# Mutating a helical minibinder against an OmpA family protein

The starting design is an 80-residue helical minibinder that rests its third and fourth helices against an OmpA family protein from Gammaproteobacteria.

Target sequence: MFCGFPNKTLPLAGAMALLLSGCSMTDKNQPPPPAPEPVAAPTPPPPSYVIKDVNFDFDKATLKPMASQVLDGVASELQQQPGVPYEVGGHTDSIGSTRYNQDLSERRAGTVRDYLVGRGVSGSQLSTRGYGESMPVASNKTAEGRAENRRVEIRPVK

Starting binder: MSPAEKFADELLAKLEKAKTVEELIAIIDAQGNYKVVRKNLKKVVRQLAELYGSSDSAAPIAADLKDYKEQIEYMYNQDQ

Predicted starting complex, target first:
């Protein structure tokens, strides 16, 4: 039972219009369907944030003061956009086993999320994901590149 | 200070004194009942040594190991 047309919007003249639109949509110079042309200018994408080399203590969930200052600003901005879900993604460099890097990245993401929730961000706005070493942004062959890879990204979910 | 952080600080201080990669490995292997630490930290040392090519010097590796204090703490906690 596939497909019966799933959607009652179809029947609101949709079946007739759909059929005519399907058969003649490509050849008509009819006005476009009420394209919501004044769909206002596309809204800018929500911002993303990166916190590098955050020091995490698993048992204490503490952050260094510089990381806390940045995260306080992030928390304020997220509270101004409560309908926009964000992912807190943890990342490592390539040193160590893949399993430990995955586990570490998940813990870093959780620590950052918990901090943001403690600063008033709704828990339902935030998800966490550990990416381990899989998404480098710099070379893992230099200490400087590894420092760039050891990071937490806070990105809007599409 | 947590026991894991104290362990990591003390181990890193010992590793900083090593002169060769073999000494780094020996210090790690001396960590007795900490099987997860011994296995995984040796892997870290070997990975870093590979990046420095055929040098036997411990100094650049010991400097890099400071960036992995959190991993050492995690390994310690897995040994508990």
């Amino acid at each position: 039972m596939f497909c019966g047309f799933p959607n009652k919007t179809l029947p609101l003249a949709g079946a007739m219009a759909l059929l005519l639109s399907g058969c003649s949509m490509t050849d008509k110079n009819q006005p476009p369907p009420p394209a919501p042309e004044p769909v206002a200018a596309p809204t800018p994408p929500p911002p993303s944030y990166v916190i590098k080399d955050v020091n995490f203590d698993f048992d204490k969930a503490t952050l260094k003061p510089m990381a806390s200052q940045v995260l306080d600003g992030v928390a304020s901005e997220l509270q101004q956009q409560p309908g926009v879900p964000y992912e807190v993604g943890g990342h490592t460099d390539s040193i160590g086993s893949t399993r430990y890097n995955q586990d570490l990245s998940e813990r870093r993401a959780g620590t950052v999320r918990d901090y943001l929730v403690g600063r008033g961000v709704s828990g339902s706005q935030l998800s966490t994901r550990g990416y381990g070493e899989s998404m480098p942004v710099a070379s893992n062959k230099t200490a400087e590149g590894r420092a760039e890879n050891r990071r937490v990204e806070i990105r809007p979910v599409k | 200070m947590s026991p894991a952080e104290k362990f990591a600080d003390e181990l890193l201080a010992k590793l900083e004194k090593a002169k060769t990669v073999e000494e780094l490995i020996a210090i790690i292997d001396a960590q007795g009942n900490y099987k997860v630490v011994r296995k995984n930290l040796k892997k870290v040392v070997r990975q870093l040594a590979e990046l420095y090519g055929s040098s036997d010097s411990a100094a650049p590796i010991a400097a890099d190991l400071k960036d992995y204090k959190e991993q050492i703490e995690y390994m310690y906690n897995q040994d508990q």

On binder helix 3, V44, Q47 and L48 gather around the target's loop residue I95, while L51 leans on target K141. Helix 4 is more polar, with D64, D67 and E70 forming salt bridges to target R146, R150 and R108, respectively. Binder Y68 hydrogen-bonds to target D93 and R146, and binder Y74 lies against target Y100 and R107.

Every structure here, and every gain, loss or tie, is computed rather than measured. Each round mutates the best design so far, which we call the baseline.

## Round 1: D to E at position 64

Binder D64 forms a salt bridge with target R146. Our model suggests that lengthening it to glutamate has little effect on recognition of the target, and the baseline stays.

E64 keeps the bridge and reaches target A143, while binder Y68 loses its hydrogen bond to R146. Either acid seems able to serve this arginine.

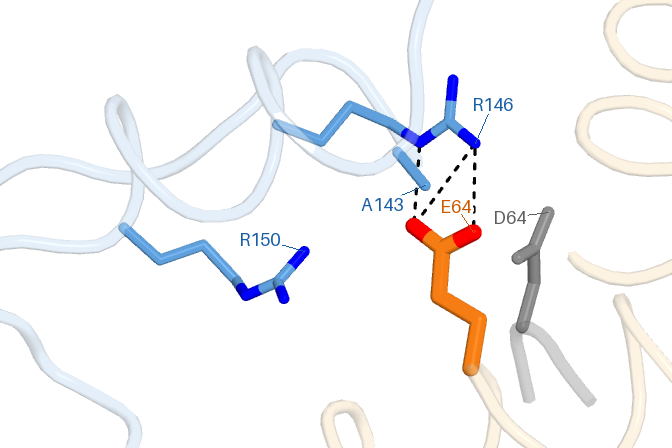
D to E at position 64 near target A143, R146 and R150, with the old side chain in gray, the new in orange and target residues in blue. Each close-up shows one of several predicted models, with close polar atoms joined by dashes; some don't hold up in repeat predictions, and the text doesn't count them.

## Round 2: Y to F at position 68

Binder Y68 touches target I95 and hydrogen-bonds to target D93 and R146; phenylalanine removes just its hydroxyl. The model expects binding to fall sharply, so the tyrosine stays.

F68 retains only the I95 contact. The binder settles differently, picking up contacts elsewhere but losing the salt bridges from its D64 and E70. The hydroxyl probably fixes the binder's position, and since the R146 bond was expendable in round 1, D93 may be its more important partner.

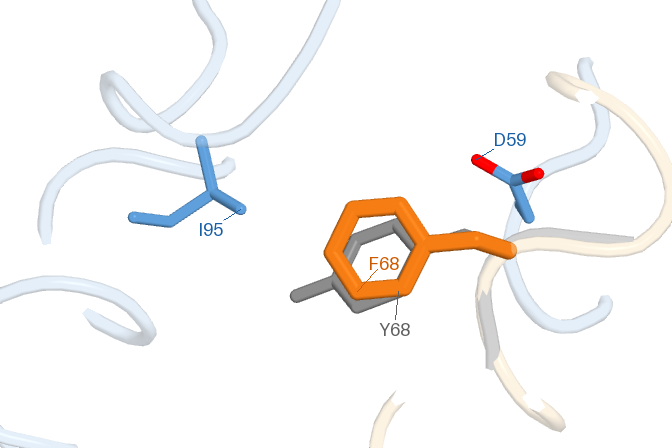
Y to F at position 68 near target D59 and I95, with the old binder superposed on the new pose.

## Round 3: E to Q at position 5 and N to E at position 77

Neither binder E5, in helix 1, nor N77, in helix 4, has a persistent target contact. When both mutations enter the baseline, predicted binding is essentially unchanged, and neither is kept.

Q5 just grazes target D59, and E77 finds no regular partner. These charge changes are probably too peripheral to matter much.

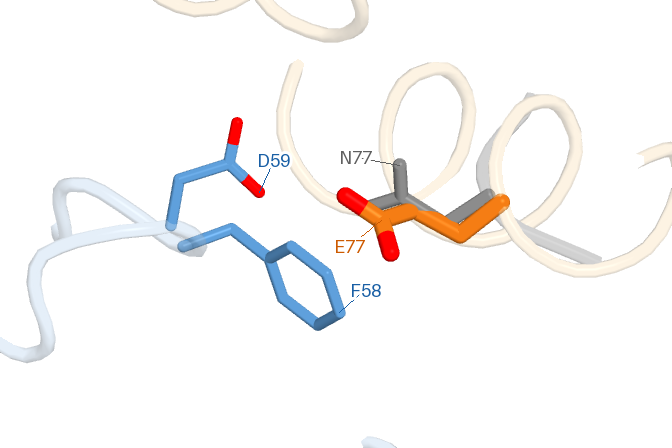
N to E at position 77, shown with target F58 and D59.

## Round 4: Y to A at position 68 and E to Y at position 70

Binder Y68 engages target D93, I95 and R146, while binder E70 touches target L104 and pairs with R108. The model suggests that the two mutations leave affinity far lower than before, and both are dropped.

No reliable binding geometry emerges, so there are no new contacts to interpret. Losing the whole tyrosine side chain is a plausible cause given round 2, but position 70 may contribute too.

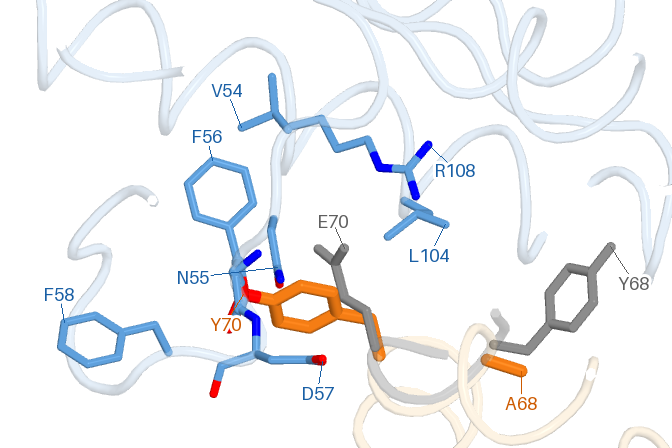
E to Y at position 70 and Y to A at position 68, with target V54 through F58, L104 and R108.

## Round 5: D to Y at position 67

Binder D67 lies against target R150 and forms a salt bridge with it. The tyrosine substitution is predicted to reduce affinity, and the baseline stands.

Y67 touches target F58 and R150 but cannot complement the arginine's charge. The binder moves, and its Y52 gains a hydrogen bond to target R146 as its Y68 loses one. The added ring apparently fails to make up for the lost charge and altered fit.

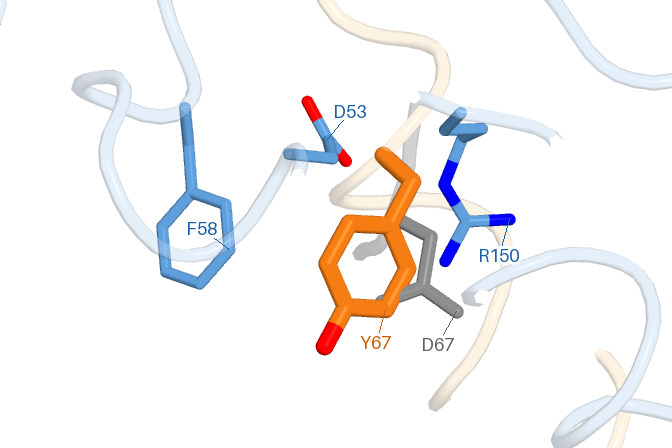
D to Y at position 67, with target D53, F58 and R150.

## Round 6: Q to N at position 78

Binder Q78, near the end of helix 4, has no lasting contact with the target. The computed verdict on shortening it is roughly unchanged binding, so Q78 remains.

N78 only brushes target Y100. Exchanging one amide for another at the rim presumably changes little.

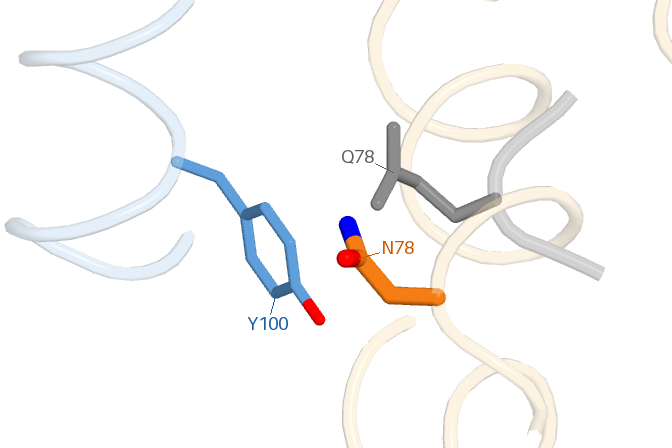
Q to N at position 78, beside target Y100.

## Round 7: D to Y at position 67 and Y to N at position 74

Binder D67 pairs with target R150, and binder Y74 rests on target Y100 and R107 while hydrogen-bonding to D103. Our model suggests that mutating both hinders recognition, and neither change is kept.

Y67 again touches R150 without a salt bridge, and the smaller N74 reaches only Y100. Because tyrosine at 67 is already unfavorable alone, we cannot assign a separate cost to N74.

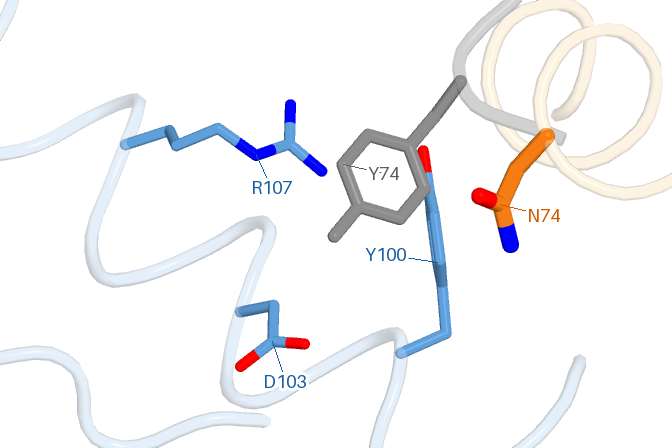
Y to N at position 74, with target Y100, D103 and R107.

## Round 8: E to Y at position 73 and M to G at position 75

Binder E73 and M75 both lie in helix 4 without consistent target contacts. For this pair, the model expects binding to rise, and the double mutant becomes the baseline.

Y73 lies against target F58 and D59, while G75 stays out of contact. Binder K69 also meets F58 and binder Y52 bonds to target R146, though binder Y74 leaves target R107. Replacing an acid with a ring beside an aromatic, acidic loop is a plausible explanation, but this round cannot separate the mutations.

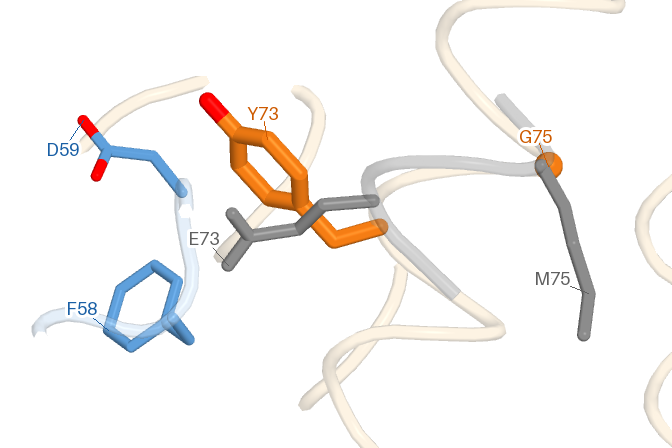
E to Y at position 73 and M to G at position 75, with target F58 and D59.

## Round 9: E to D at position 70

In the current baseline, binder E70 touches target K60. When aspartate is introduced, predicted binding improves, and the mutation is carried forward.

D70 contacts target D59, K60 and Y100, and hydrogen-bonds to Y100. The shorter side chain seems to place its carboxylate better between the loop and the tyrosine, while keeping a negative charge near the lysine.

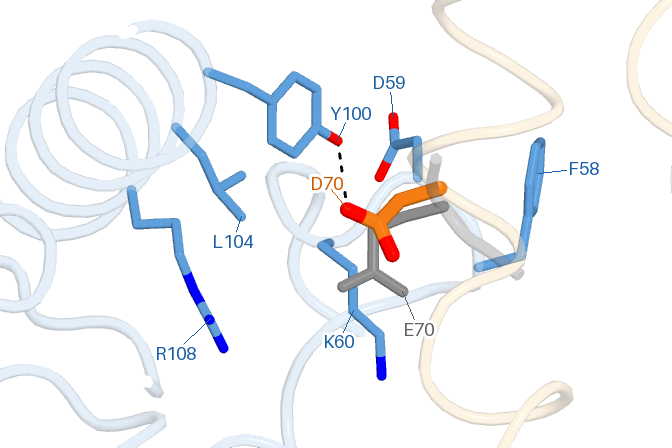
E to D at position 70, with target F58, D59, K60, Y100, L104 and R108.

## Round 10: D to L at position 67 and D to R at position 70

Binder D67 pairs with target R150, and binder D70 nestles among target D59, K60 and Y100. The model suggests that these mutations leave affinity much lower, and both aspartates stay.

L67 hardly reaches R150. R70 forms a salt bridge with target D53 and bonds to the backbone of F56 and D57, but brings its positive charge close to target R108. Binder Y52 and Y68 both lose their bonds to target R146. Repulsion and the lost interactions probably outweigh the new ones.

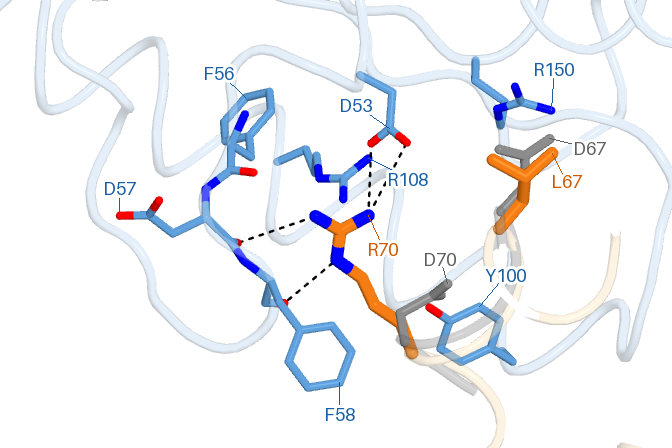
D to R at position 70 and D to L at position 67, with target D53, F56, D57, F58, Y100, R108 and R150.

## Round 11: Q to F at position 47 and D to R at position 67

Binder Q47 touches target I95 and hydrogen-bonds to the backbone of G96, while binder D67 pairs with target R150. The double mutation is predicted to reduce affinity severely and is discarded.

The model cannot place this binder with confidence. Phenylalanine has no side-chain hydrogen bond to offer, and arginine could repel R150, so either may be responsible.

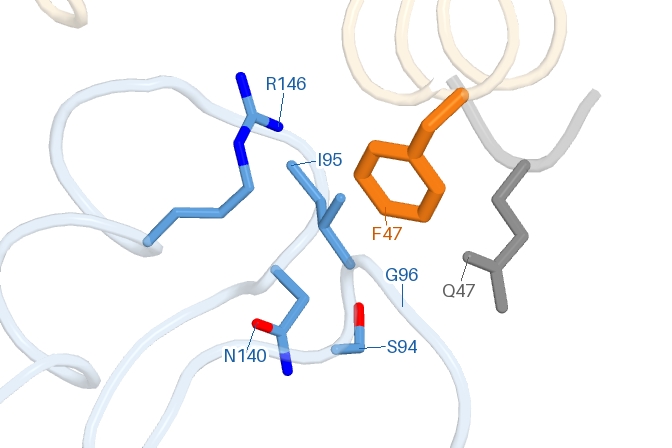
Q to F at position 47, with target S94, I95, G96, N140 and R146.

## Round 12: Y to L at position 73

Binder Y73 covers target F58 and D59. The computed verdict on leucine is about the same binding, and the baseline keeps its tyrosine.

L73 touches the same residues, although binder Q71 loses its bond to the target I95 backbone. A sizable nonpolar surface seems sufficient at 73, aromatic or not.

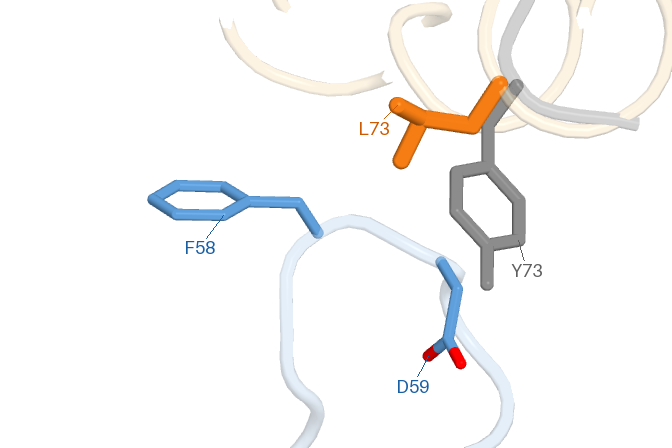
Y to L at position 73, with target F58 and D59.

## Round 13: D to L at position 67 and D to P at position 70

Binder D67 again starts paired with target R150, and binder D70 hydrogen-bonded to target Y100. Our model suggests that this combination strongly hinders recognition, so it is dropped.

L67 has no dependable contact, and P70 touches only target F58. Both carboxylates are gone, and proline may also distort helix 4; we cannot apportion the loss.

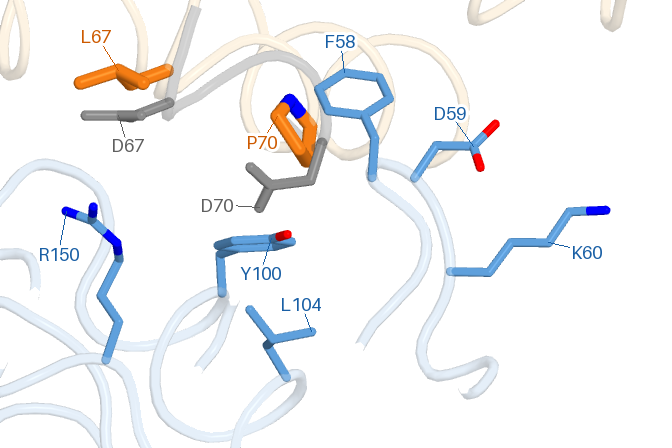
D to P at position 70 and D to L at position 67, with target F58, D59, K60, Y100, L104 and R150.

## Round 14: Y to E at position 73

This mutation returns binder Y73, which lies against target F58 and D59, to its original glutamate. The model expects binding to fall, and Y73 stays.

E73 puts a negative charge near target D59. Binder E5 and K69 lose touch with F58, and binder D70 with D59. Since G75 is still present, this isolates a benefit from position 73, probably from covering the loop without repelling it.

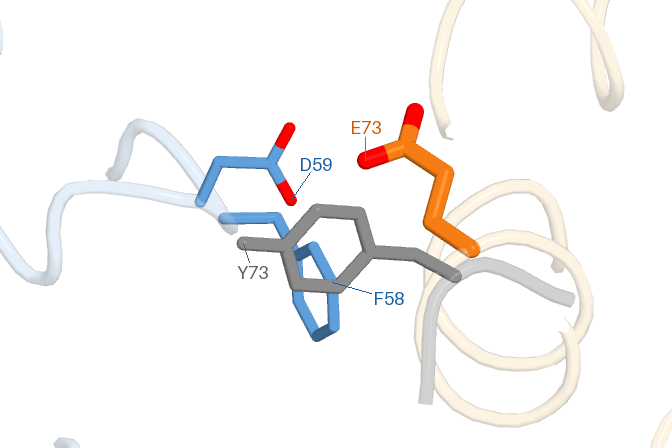
Y to E at position 73, with target F58 and D59.

## Round 15: M to Q at position 1

Binder M1 sits in the N-terminal loop without a stable target contact. With glutamine introduced there, predicted binding improves, and this becomes the baseline.

Q1 does not engage the target either, so the contacts leave the gain unexplained.

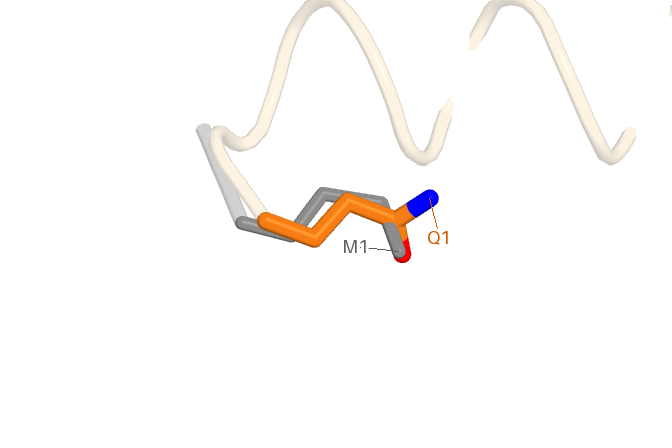
M to Q at position 1, with no target residue near enough to draw.

## Round 16: L to F at position 51

Binder L51, in helix 3, leans on target K141. The model suggests that phenylalanine leaves affinity about where it was, and leucine is retained.

F51 spreads across target I95, N140, K141 and R146, but neighboring binder Y52 loses its bond to R146. The broader packing and the lost bond may roughly cancel.

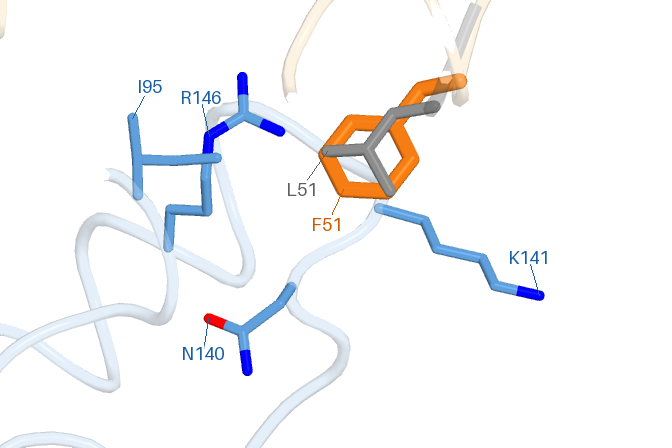
L to F at position 51, with target I95, N140, K141 and R146.

## Round 17: K to M at position 43 and D to I at position 70

Binder K43 lies along target G96 and S97, while binder D70 touches target D59 and K60 and hydrogen-bonds to Y100. Together, the mutations are predicted to reduce affinity greatly, and neither is kept.

M43 preserves the lysine's contacts, whereas I70 gives up the aspartate's and touches only target F58. That makes position 70 the likelier cause, though neither mutation is tested alone.

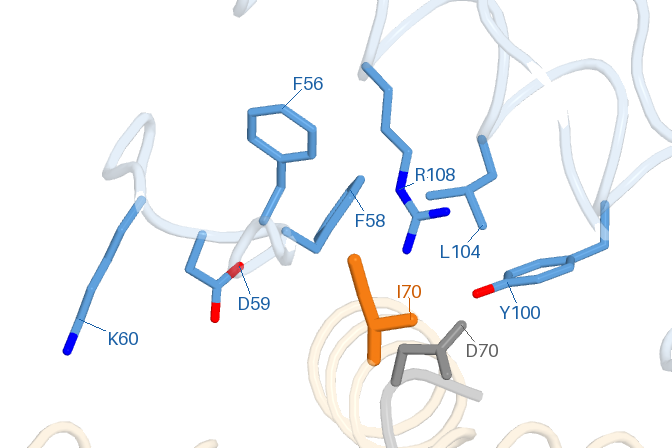
D to I at position 70, with target F56, F58, D59, K60, Y100, L104 and R108.

## Round 18: Q to R at position 71

Binder Q71 hydrogen-bonds to the target I95 backbone and rests against Y100. The computed verdict on arginine is reduced binding, so glutamine stays.

R71 keeps both interactions and adds a bond to target N101. Elsewhere, binder D70 gains packing with Y100 but loses D59, and binder E5 and Q47 lose packing with target F58 and G96, respectively. The longer, charged side chain may disturb the surrounding fit.

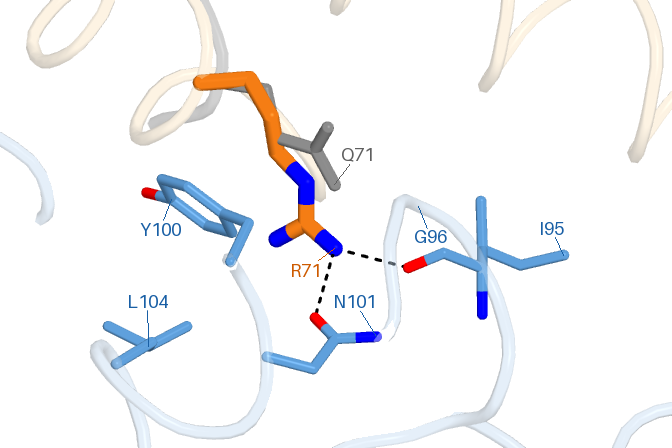
Q to R at position 71, with target I95, G96, Y100, N101 and L104.

## The final design and what the target wants

The best design carries M to Q at position 1, E to D at position 70, E to Y at position 73 and M to G at position 75. Its interface is modelled with confidence, and its predicted binding is far better than that of the start.

Final binder: QSPAEKFADELLAKLEKAKTVEELIAIIDAQGNYKVVRKNLKKVVRQLAELYGSSDSAAPIAADLKDYKDQIYYGYNQDQ

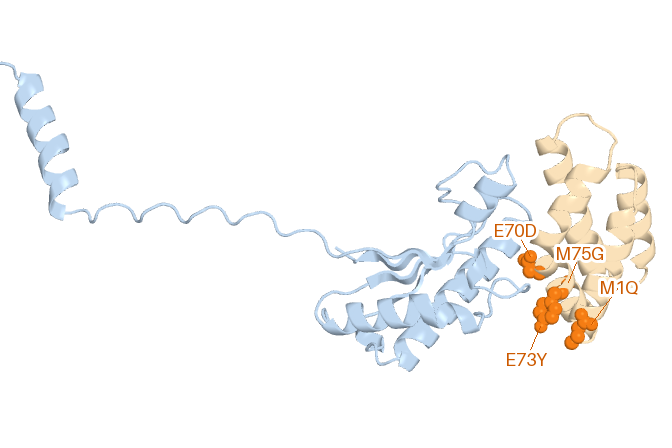
The final complex, with the target in pale blue, the binder in pale orange and side chains that differ from the start as orange spheres.

The predictions favor an interface carried by binder helix 4. Position 68 wants tyrosine, with its ring against target I95 and its hydroxyl toward D93. Position 70 does best with a short acid between target K60 and Y100, and position 73 with tyrosine or leucine over target F58 and D59. Either acid suits position 64 opposite target R146, and glutamine is preferred to arginine at 71. Aspartate is favored at 67, although in the final model its backbone bonds to target K60 and the R150 salt bridge is absent, so charge pairing may be only part of its role.

On helix 3, binder V44, Q47 and L48 still surround target I95, though their individual importance is untested, and position 51 accepts leucine or phenylalanine. The predictions argue against removing the hydroxyl at 68, placing an acid at 73, or giving up the aspartates at 67 and 70 for bulky, nonpolar or basic residues. They favor polar groups matched in length and charge to their partners, with nonpolar cover over target F58 and I95.